# Side-chain swaps in a nanobody against an archaeal thioredoxin-like protein

The target is a small archaeal protein with a thioredoxin-like fold, and the sequence used here may be one domain of it. Its site consists of a short helical stretch, the loop that follows and nearby loop residues. The binder is a nanobody (VHH). All structures and binding effects described here come from computation rather than experiment.

Target sequence: MKIKVIGSGCPTCTKLHQWVVKLKEEGKINADVEYSKDINELIELGVMGSPALVIDGKVANVGMPENEEKLLNIIKKSSK

Starting nanobody: QVQLQESGGGLVQPGGSLRLSCAASGDYESINFMGWYRQAPGHQRELVAVKSREGFAMYTESVKGRFTISRDNARKMVYLQMNSLKPEDTAVYYCNAIRFTYVGGELYITRYWGQGTQVTVSS

Structure prediction before any mutation:
Amino acid sequence: MKIKVIGSGCPTCTKLHQWVVKLKEEGKINADVEYSKDINELIELGVMGSPALVIDGKVANVGMPENEEKLLNIIKKSSK
Amino acid sequence: QVQLQESGGGLVQPGGSLRLSCAASGDYESINFMGWYRQAPGHQRELVAVKSREGFAMYTESVKGRFTISRDNARKMVYLQMNSLKPEDTAVYYCNAIRFTYVGGELYITRYWGQGTQVTVSS
Repeated sequence: MKIKVIGSGCPTCTKLHQWVVKLKEEGKINADVEYSKDINELIELGVMGSPALVIDGKVANVGMPENEEKLLNIIKKSSK
Repeated sequence: QVQLQESGGGLVQPGGSLRLSCAASGDYESINFMGWYRQAPGHQRELVAVKSREGFAMYTESVKGRFTISRDNARKMVYLQMNSLKPEDTAVYYCNAIRFTYVGGELYITRYWGQGTQVTVSS
């Protein structure tokens, strides 16, 4: 499973990336995690907001999840 | 269809300011993003700034805090205010409009481009 956080480098975008890394370090998810500041990637995915959570090349969420539990649920739904 | 015409380019000293304008005509209401790209000689065209219909703006890292994108929907105008200009900002600047179309759940992206306006930052 490949998880990419795409954002502009804002504090919210950085925080989402940190939450994903934390979930990986806690062993709750098994994924390769990337952070990208390439805004063209957002546009090519049809995303009109940031940050974006992209799982295996598909947009799983736009914006900041309410909490880490919500983030974990989003990731688990996308992984099957 | 959307047609775009840029203006406001020119020669300016480092530290100076310019304001680029882009006049849109045609189906302005169908556009999801309006924005600016630039291309320096020998380089690929790169994104500078975009603004969604809902007002969400994004900037490439090198221009954050110096450039501001704005829109006037009544006049179908998009602007780029460029402050604290540097020699590395020298490029042809292109206005860009982006429309998202979904057909059967598939995304199609249509881009419209202006002719470009030259910005030169040199002492």

Residues are numbered sequentially along each chain, not by an antibody scheme. The target's helix presents I39, N40, L42, I43, E44 and L45, and the loop continues from G46 to S50, with S8 and K37 nearby. Each mutant is made from, and compared with, the baseline, meaning the best design up to that point. Swaps are always in the binder.

## L107->Y and R111->Y

With L107->Y and R111->Y together in CDR3, computed binding goes down. In the baseline, L107 rests against target L45, and R111 forms a salt bridge with target E44. Tyrosine is bulkier than leucine and lacks arginine's charge, so either swap could be responsible. The mutant has no reliable pose, leaving its new contacts unknown.

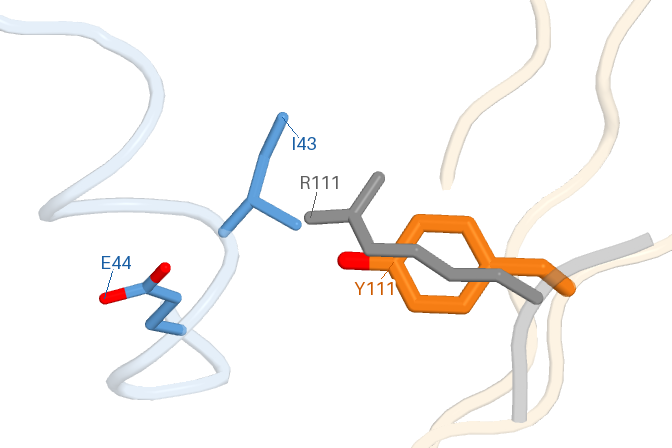
R111->Y near target I43 and E44, with the old side chain in gray, the new one in orange and target residues in blue. Each close-up shows one of several predicted models, with close polar atoms joined by dashes; the text follows the consensus of the predictions, so the two can differ.

## F56->D and R111->E

The predicted effect of pairing F56->D with R111->E is negative. F56, in CDR2, lies across target M48, G49 and S50. Aspartate would replace that broad ring with a small charged group, while glutamate at 111 would face the like charge of target E44. Both are plausible costs, but the complex cannot be modelled with confidence and the two cannot be separated.

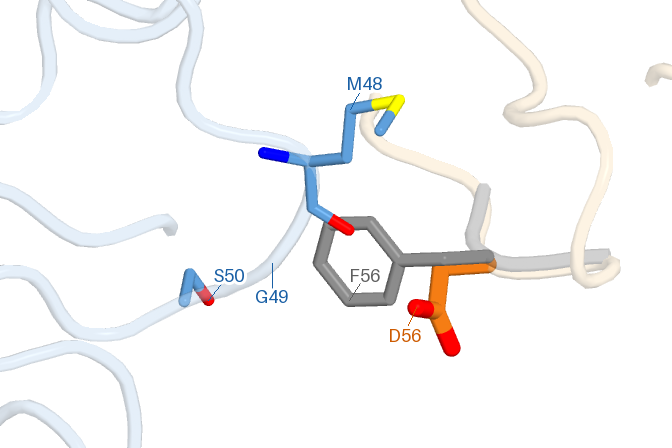
F56->D beside target M48, G49 and S50, with the mutant laid onto the baseline's pose.

## L107->G

L107->G alone lowers computed binding. Glycine has no side chain to replace leucine's contact with target L45, and it makes the backbone more flexible. No dependable pose emerges, so the loss of nonpolar packing is only an inferred cause.

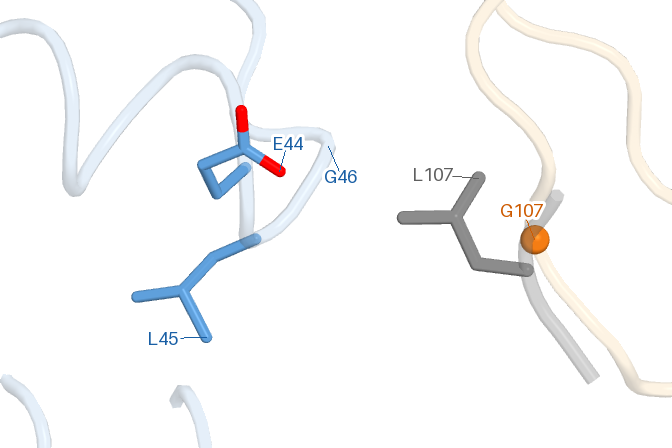
L107->G near target E44, L45 and G46.

## V50->L and F100->T

Computed binding falls when V50->L accompanies F100->T. Both original residues touch target I43, V50 from CDR2 and F100 from CDR3, and F100 also covers target G46 and M48. Leucine might crowd the first position, and threonine might leave a gap at the second. The mutant's placement is too uncertain to tell.

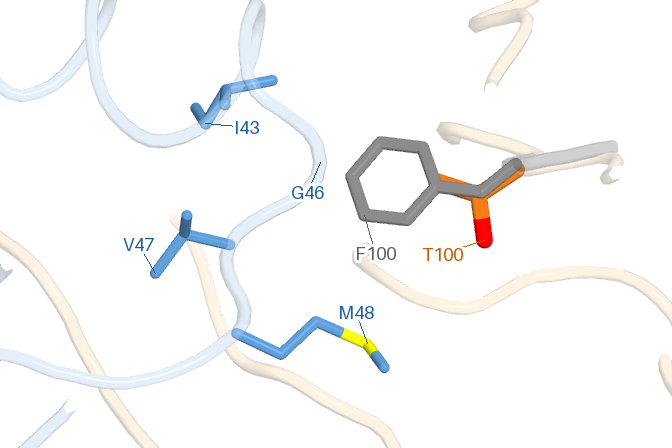
F100->T with target I43, G46, V47 and M48, the mutant superimposed on the baseline's pose.

## F56->W and F100->Q

For F56->W with F100->Q, the predicted effect is negative. The two phenylalanines share target M48 as a partner. Tryptophan keeps an aromatic face but enlarges it, whereas glutamine brings a flexible, polar group to a largely nonpolar patch. Without a trustworthy pose or a single-swap comparison, neither can be singled out.

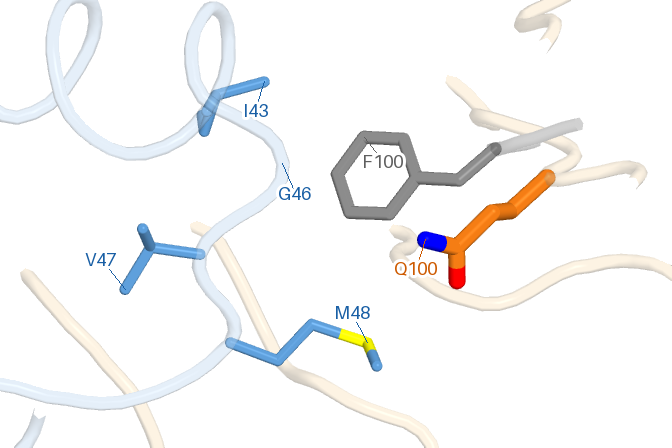
F100->Q near target I43, G46, V47 and M48, with the mutant placed in the baseline's pose.

## Y59->W

Y59->W leaves computed binding essentially unchanged. This CDR2 residue only grazes target I39, as either tyrosine or tryptophan, so the larger ring seems to find nothing more to cover. The hydrogen bond from framework K64 to the backbone of target S8 disappears at no evident net cost. The baseline keeps Y59.

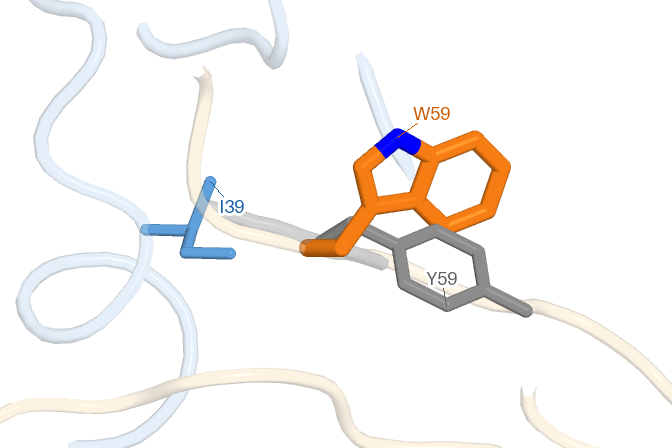
Y59->W next to target I39.

## R111->M

On its own, R111->M has a negative predicted effect. Methionine is long and flexible like arginine, but cannot form the salt bridge with target E44. The mutant's pose is unresolved. Still, tyrosine, glutamate and methionine all remove the positive charge and all appear in poorer mutants, which suggests that the charge matters.

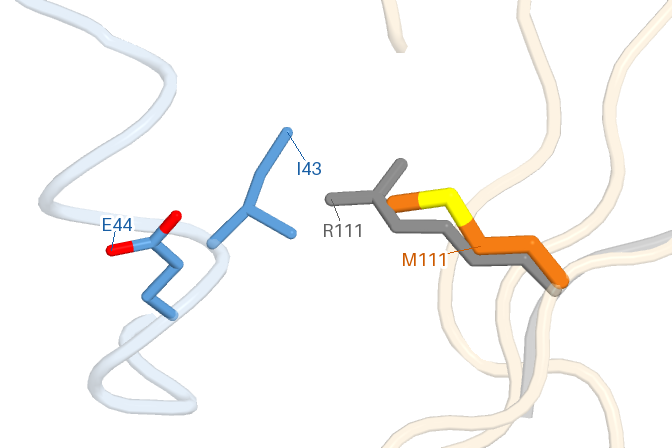
R111->M near target I43 and E44.

## L107->K

Computed binding drops with L107->K. Lysine has a hydrocarbon stem but ends in a charge, probably a poorer match for target L45 than leucine's branched, nonpolar tip. Although the acidic target E44 is close by, the model offers no settled arrangement in which to look for a compensating salt bridge.

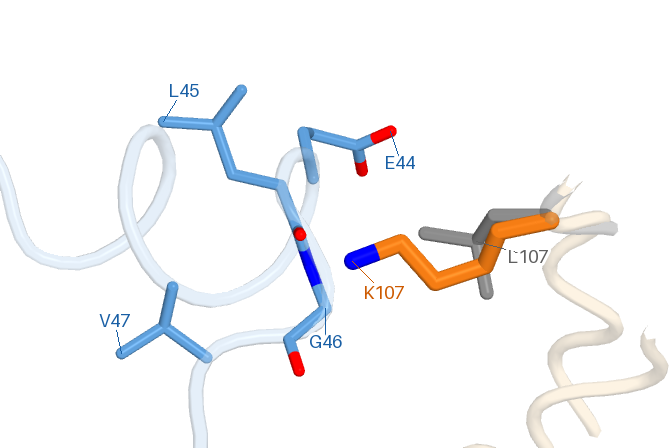
L107->K with target E44, L45, G46 and V47, the mutant overlaid on the baseline's pose.

## Y102->A

Y102->A, in CDR3, sends computed binding down. The tyrosine makes only a glancing contact with target G46, and the alanine mutant cannot be placed reliably, so contacts do not explain the result. The ring may help to hold the loop in shape.

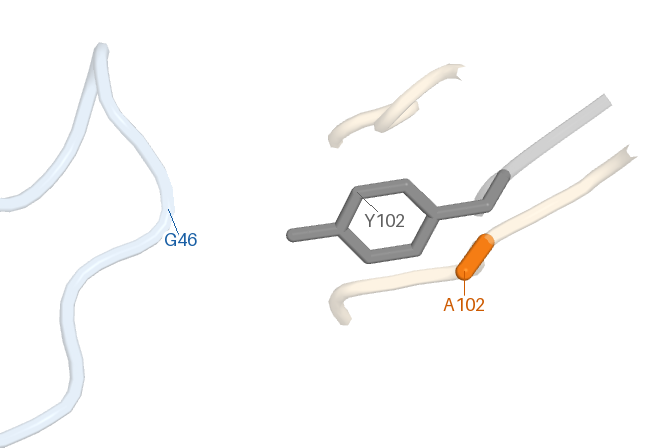
Y102->A near target G46.

## L107->N

The predicted effect of L107->N is negative, and the binding geometry is uncertain. Asparagine is close to leucine in size and branching, but its amide is polar. Taken with the glycine and lysine mutants, this suggests that the position opposite target L45 needs nonpolar character as well as volume.

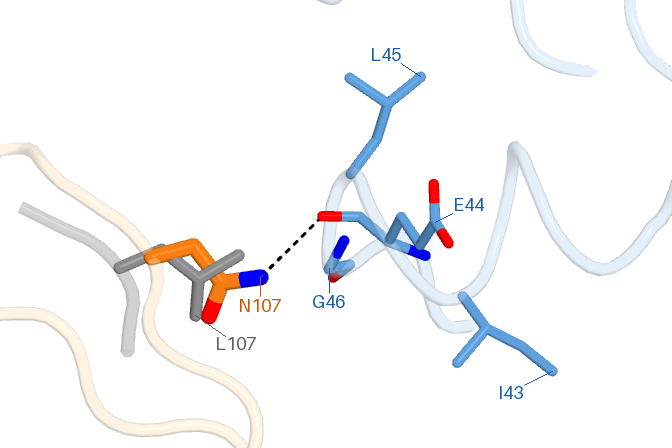
L107->N alongside target I43, E44, L45 and G46.

## F33->Y

With F33->Y in CDR1, computed binding goes up. Phenylalanine packs against target M48. Tyrosine retains that contact, also reaches target I43 and forms a hydrogen bond to the backbone of target V47. The added hydroxyl probably helps by meeting an exposed backbone group without sacrificing the ring's packing. This mutant becomes the baseline.

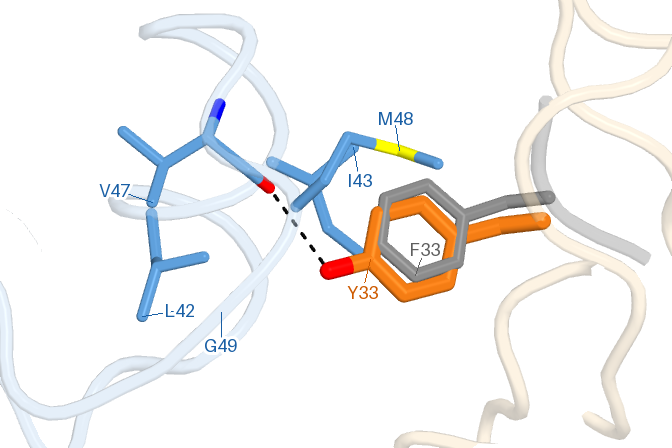
F33->Y among target L42, I43, V47, M48 and G49.

## F100->L

F100->L has a strongly negative predicted effect against the Y33 baseline. Leucine is still hydrophobic, but it lacks the flat ring that spans target I43, G46 and M48, and the mutant settles into no convincing pose. A glycine leaves the target's backbone open to a flat partner, so shape may matter here as much as hydrophobicity.

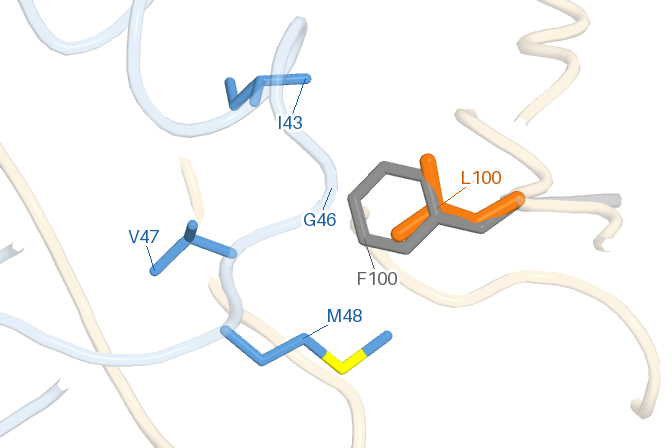
F100->L facing target I43, G46, V47 and M48.

## F100->V

Computed binding goes down sharply with F100->V. Valine is shorter than leucine and unlikely to bridge target I43 and M48, although its own contacts cannot be determined. Threonine, glutamine, leucine and valine all lack the ring, and the two single swaps give the clearest evidence that it is needed.

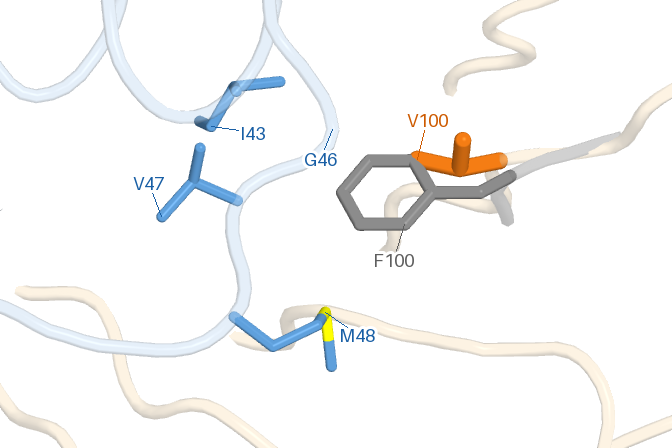
F100->V near target I43, G46, V47 and M48.

## F56->S and M58->I

Together, F56->S and M58->I in CDR2 bring a large fall in computed binding. Serine would give up most of the surface that F56 lays on target M48, G49 and S50. Isoleucine puts a shorter, branched chain where M58 meets target I39 and L42. The pose is indeterminate, and the fall belongs to the pair.

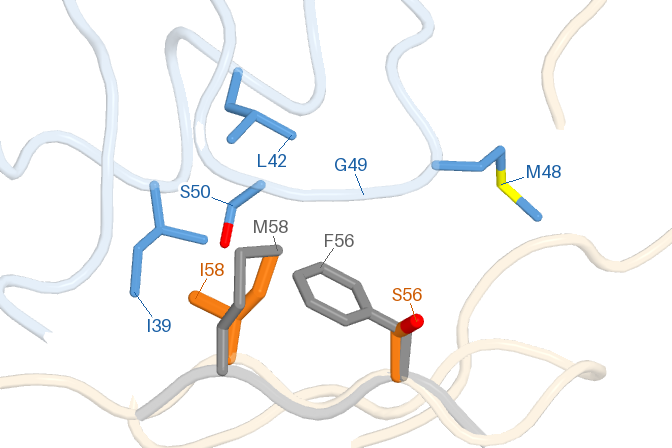
M58->I and F56->S with target I39, L42, M48, G49 and S50, the mutant laid onto the baseline's pose.

## E54->Q

The predicted effect of E54->Q is neutral. Glutamate and glutamine have nearly the same shape, and each merely brushes target M48 from CDR2. Removing the negative charge therefore seems to achieve little by itself, and the swap is not kept.

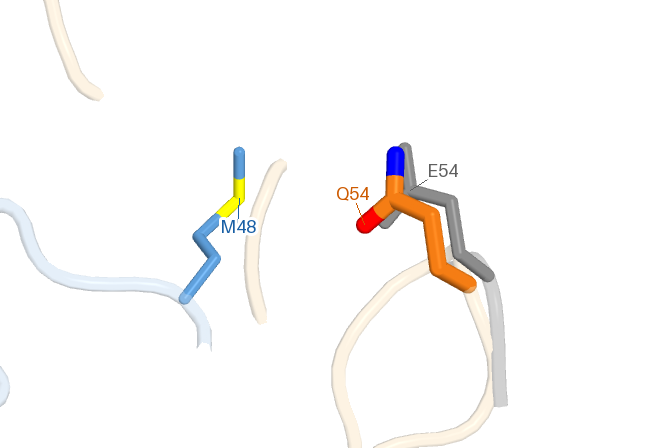
E54->Q beside target M48.

## Y59->F

Computed binding holds about level with Y59->F. The ring remains at the fringe of target I39, with or without its hydroxyl. Like the tryptophan mutant, this points to a peripheral position that accepts different aromatic residues. Y59 stays.

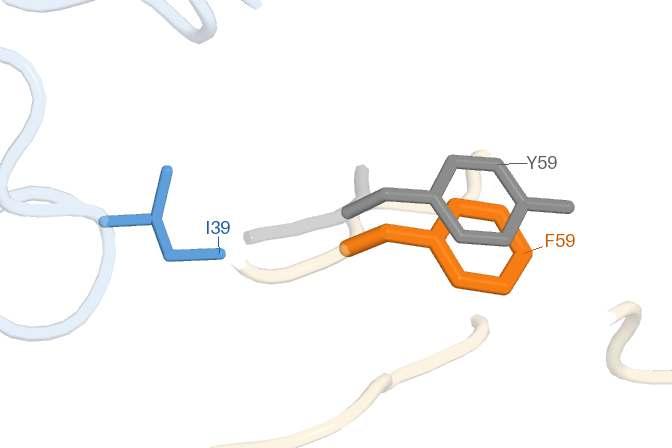
Y59->F beside target I39.

## E54->T

E54->T has a positive predicted effect. Threonine, like glutamate, has only marginal contact with target M48, but its neighbours gain: binder S52 now packs against M48, and binder M58 reaches target S8. Since glutamine makes no difference, the likelier cause is a shorter, branched side chain that lets CDR2 sit closer. T54 joins Y33 in the baseline.

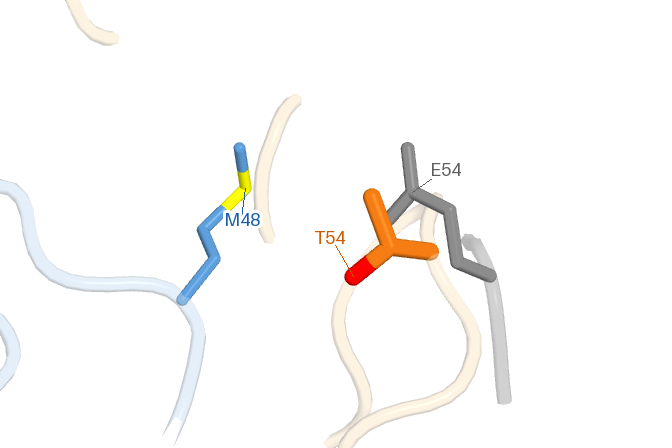
E54->T near target M48.

## M58->P

M58->P raises computed binding. Methionine touches target S8, I39 and L42, whereas proline keeps only I39, and binder V50 loses its contact with target I43. These losses do not explain a gain. Proline may instead stiffen the backbone in a suitable shape, something isoleucine would not do in the same way. P58 is carried forward.

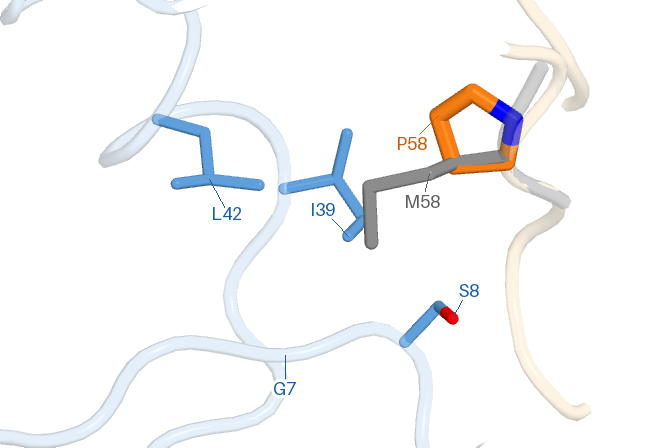
M58->P with target G7, S8, I39 and L42.

## M34->I and I109->V

Combining M34->I with I109->V gives a positive predicted effect. Position 34, in CDR1, has no consistent target contact before or after, and the smaller valine in CDR3 packs against target E44 as isoleucine does. Framework Y37 gains packing against target N40. A small shift in how the nanobody sits could account for this, but neither swap can take the credit alone. Both enter the baseline.

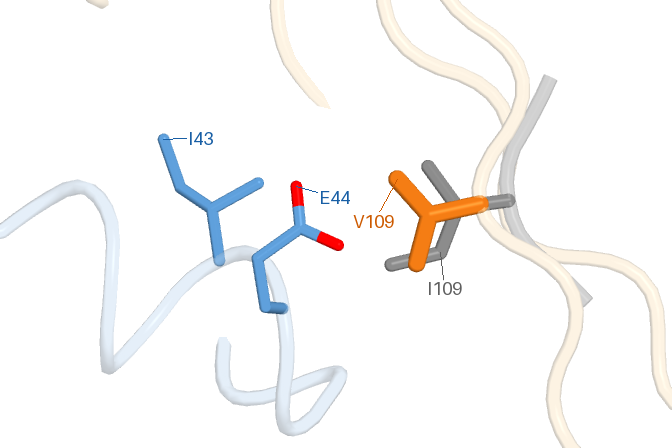
I109->V near target I43 and E44.

## The resulting design

The best design overall carries F33->Y, M34->I, E54->T, M58->P and I109->V. Its predicted binding is much better than that of the starting nanobody, although the modelled interface is only moderately certain. In this complex, T54 packs against target M48 and hydrogen-bonds to its backbone, an interaction not evident when the swap is first made.

Final nanobody: QVQLQESGGGLVQPGGSLRLSCAASGDYESINYIGWYRQAPGHQRELVAVKSRTGFAPYTESVKGRFTISRDNARKMVYLQMNSLKPEDTAVYYCNAIRFTYVGGELYVTRYWGQGTQVTVSS

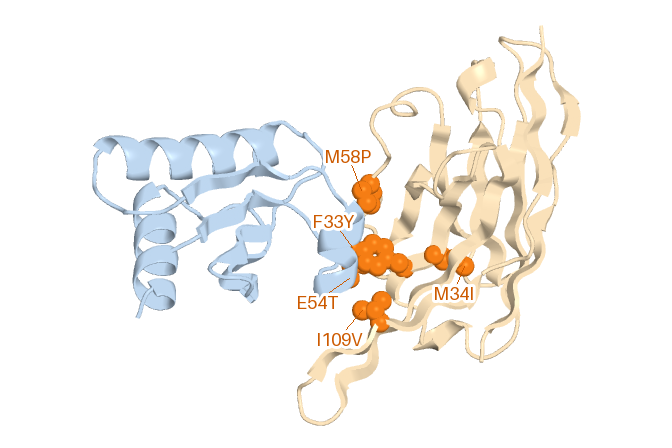
The whole final complex, with the target in pale blue, the binder in pale orange and side chains that differ from the start as orange spheres.

## What this target wants from a binder

The predictions favor aromatic cover over target I43 and the loop from G46 to S50. Target M48 is the hub, surrounded by binder N32, Y33, S52, R53, T54, F56 and F100. Position 100 does best with phenylalanine, and position 33 with a tyrosine that both packs and bonds to the backbone of target V47. Phenylalanine is also the safer choice at 56, though it is only ever replaced in double mutants.

Along the target's helix, the models favor leucine at binder position 107 against L45 and arginine at 111 opposite E44. Binder I98 and V109 add packing against target I43 and E44, while binder Y37 and L47 meet target N40 and I39. In CDR2, a compact threonine at 54 and proline at 58 are preferred, and varying the ring at 59 changes little.

The swaps to avoid, on these predictions, are aliphatic replacements for F100, glycine or polar residues at 107, loss of the positive charge at 111, and trimming Y102 to alanine, even though that ring hardly meets the target.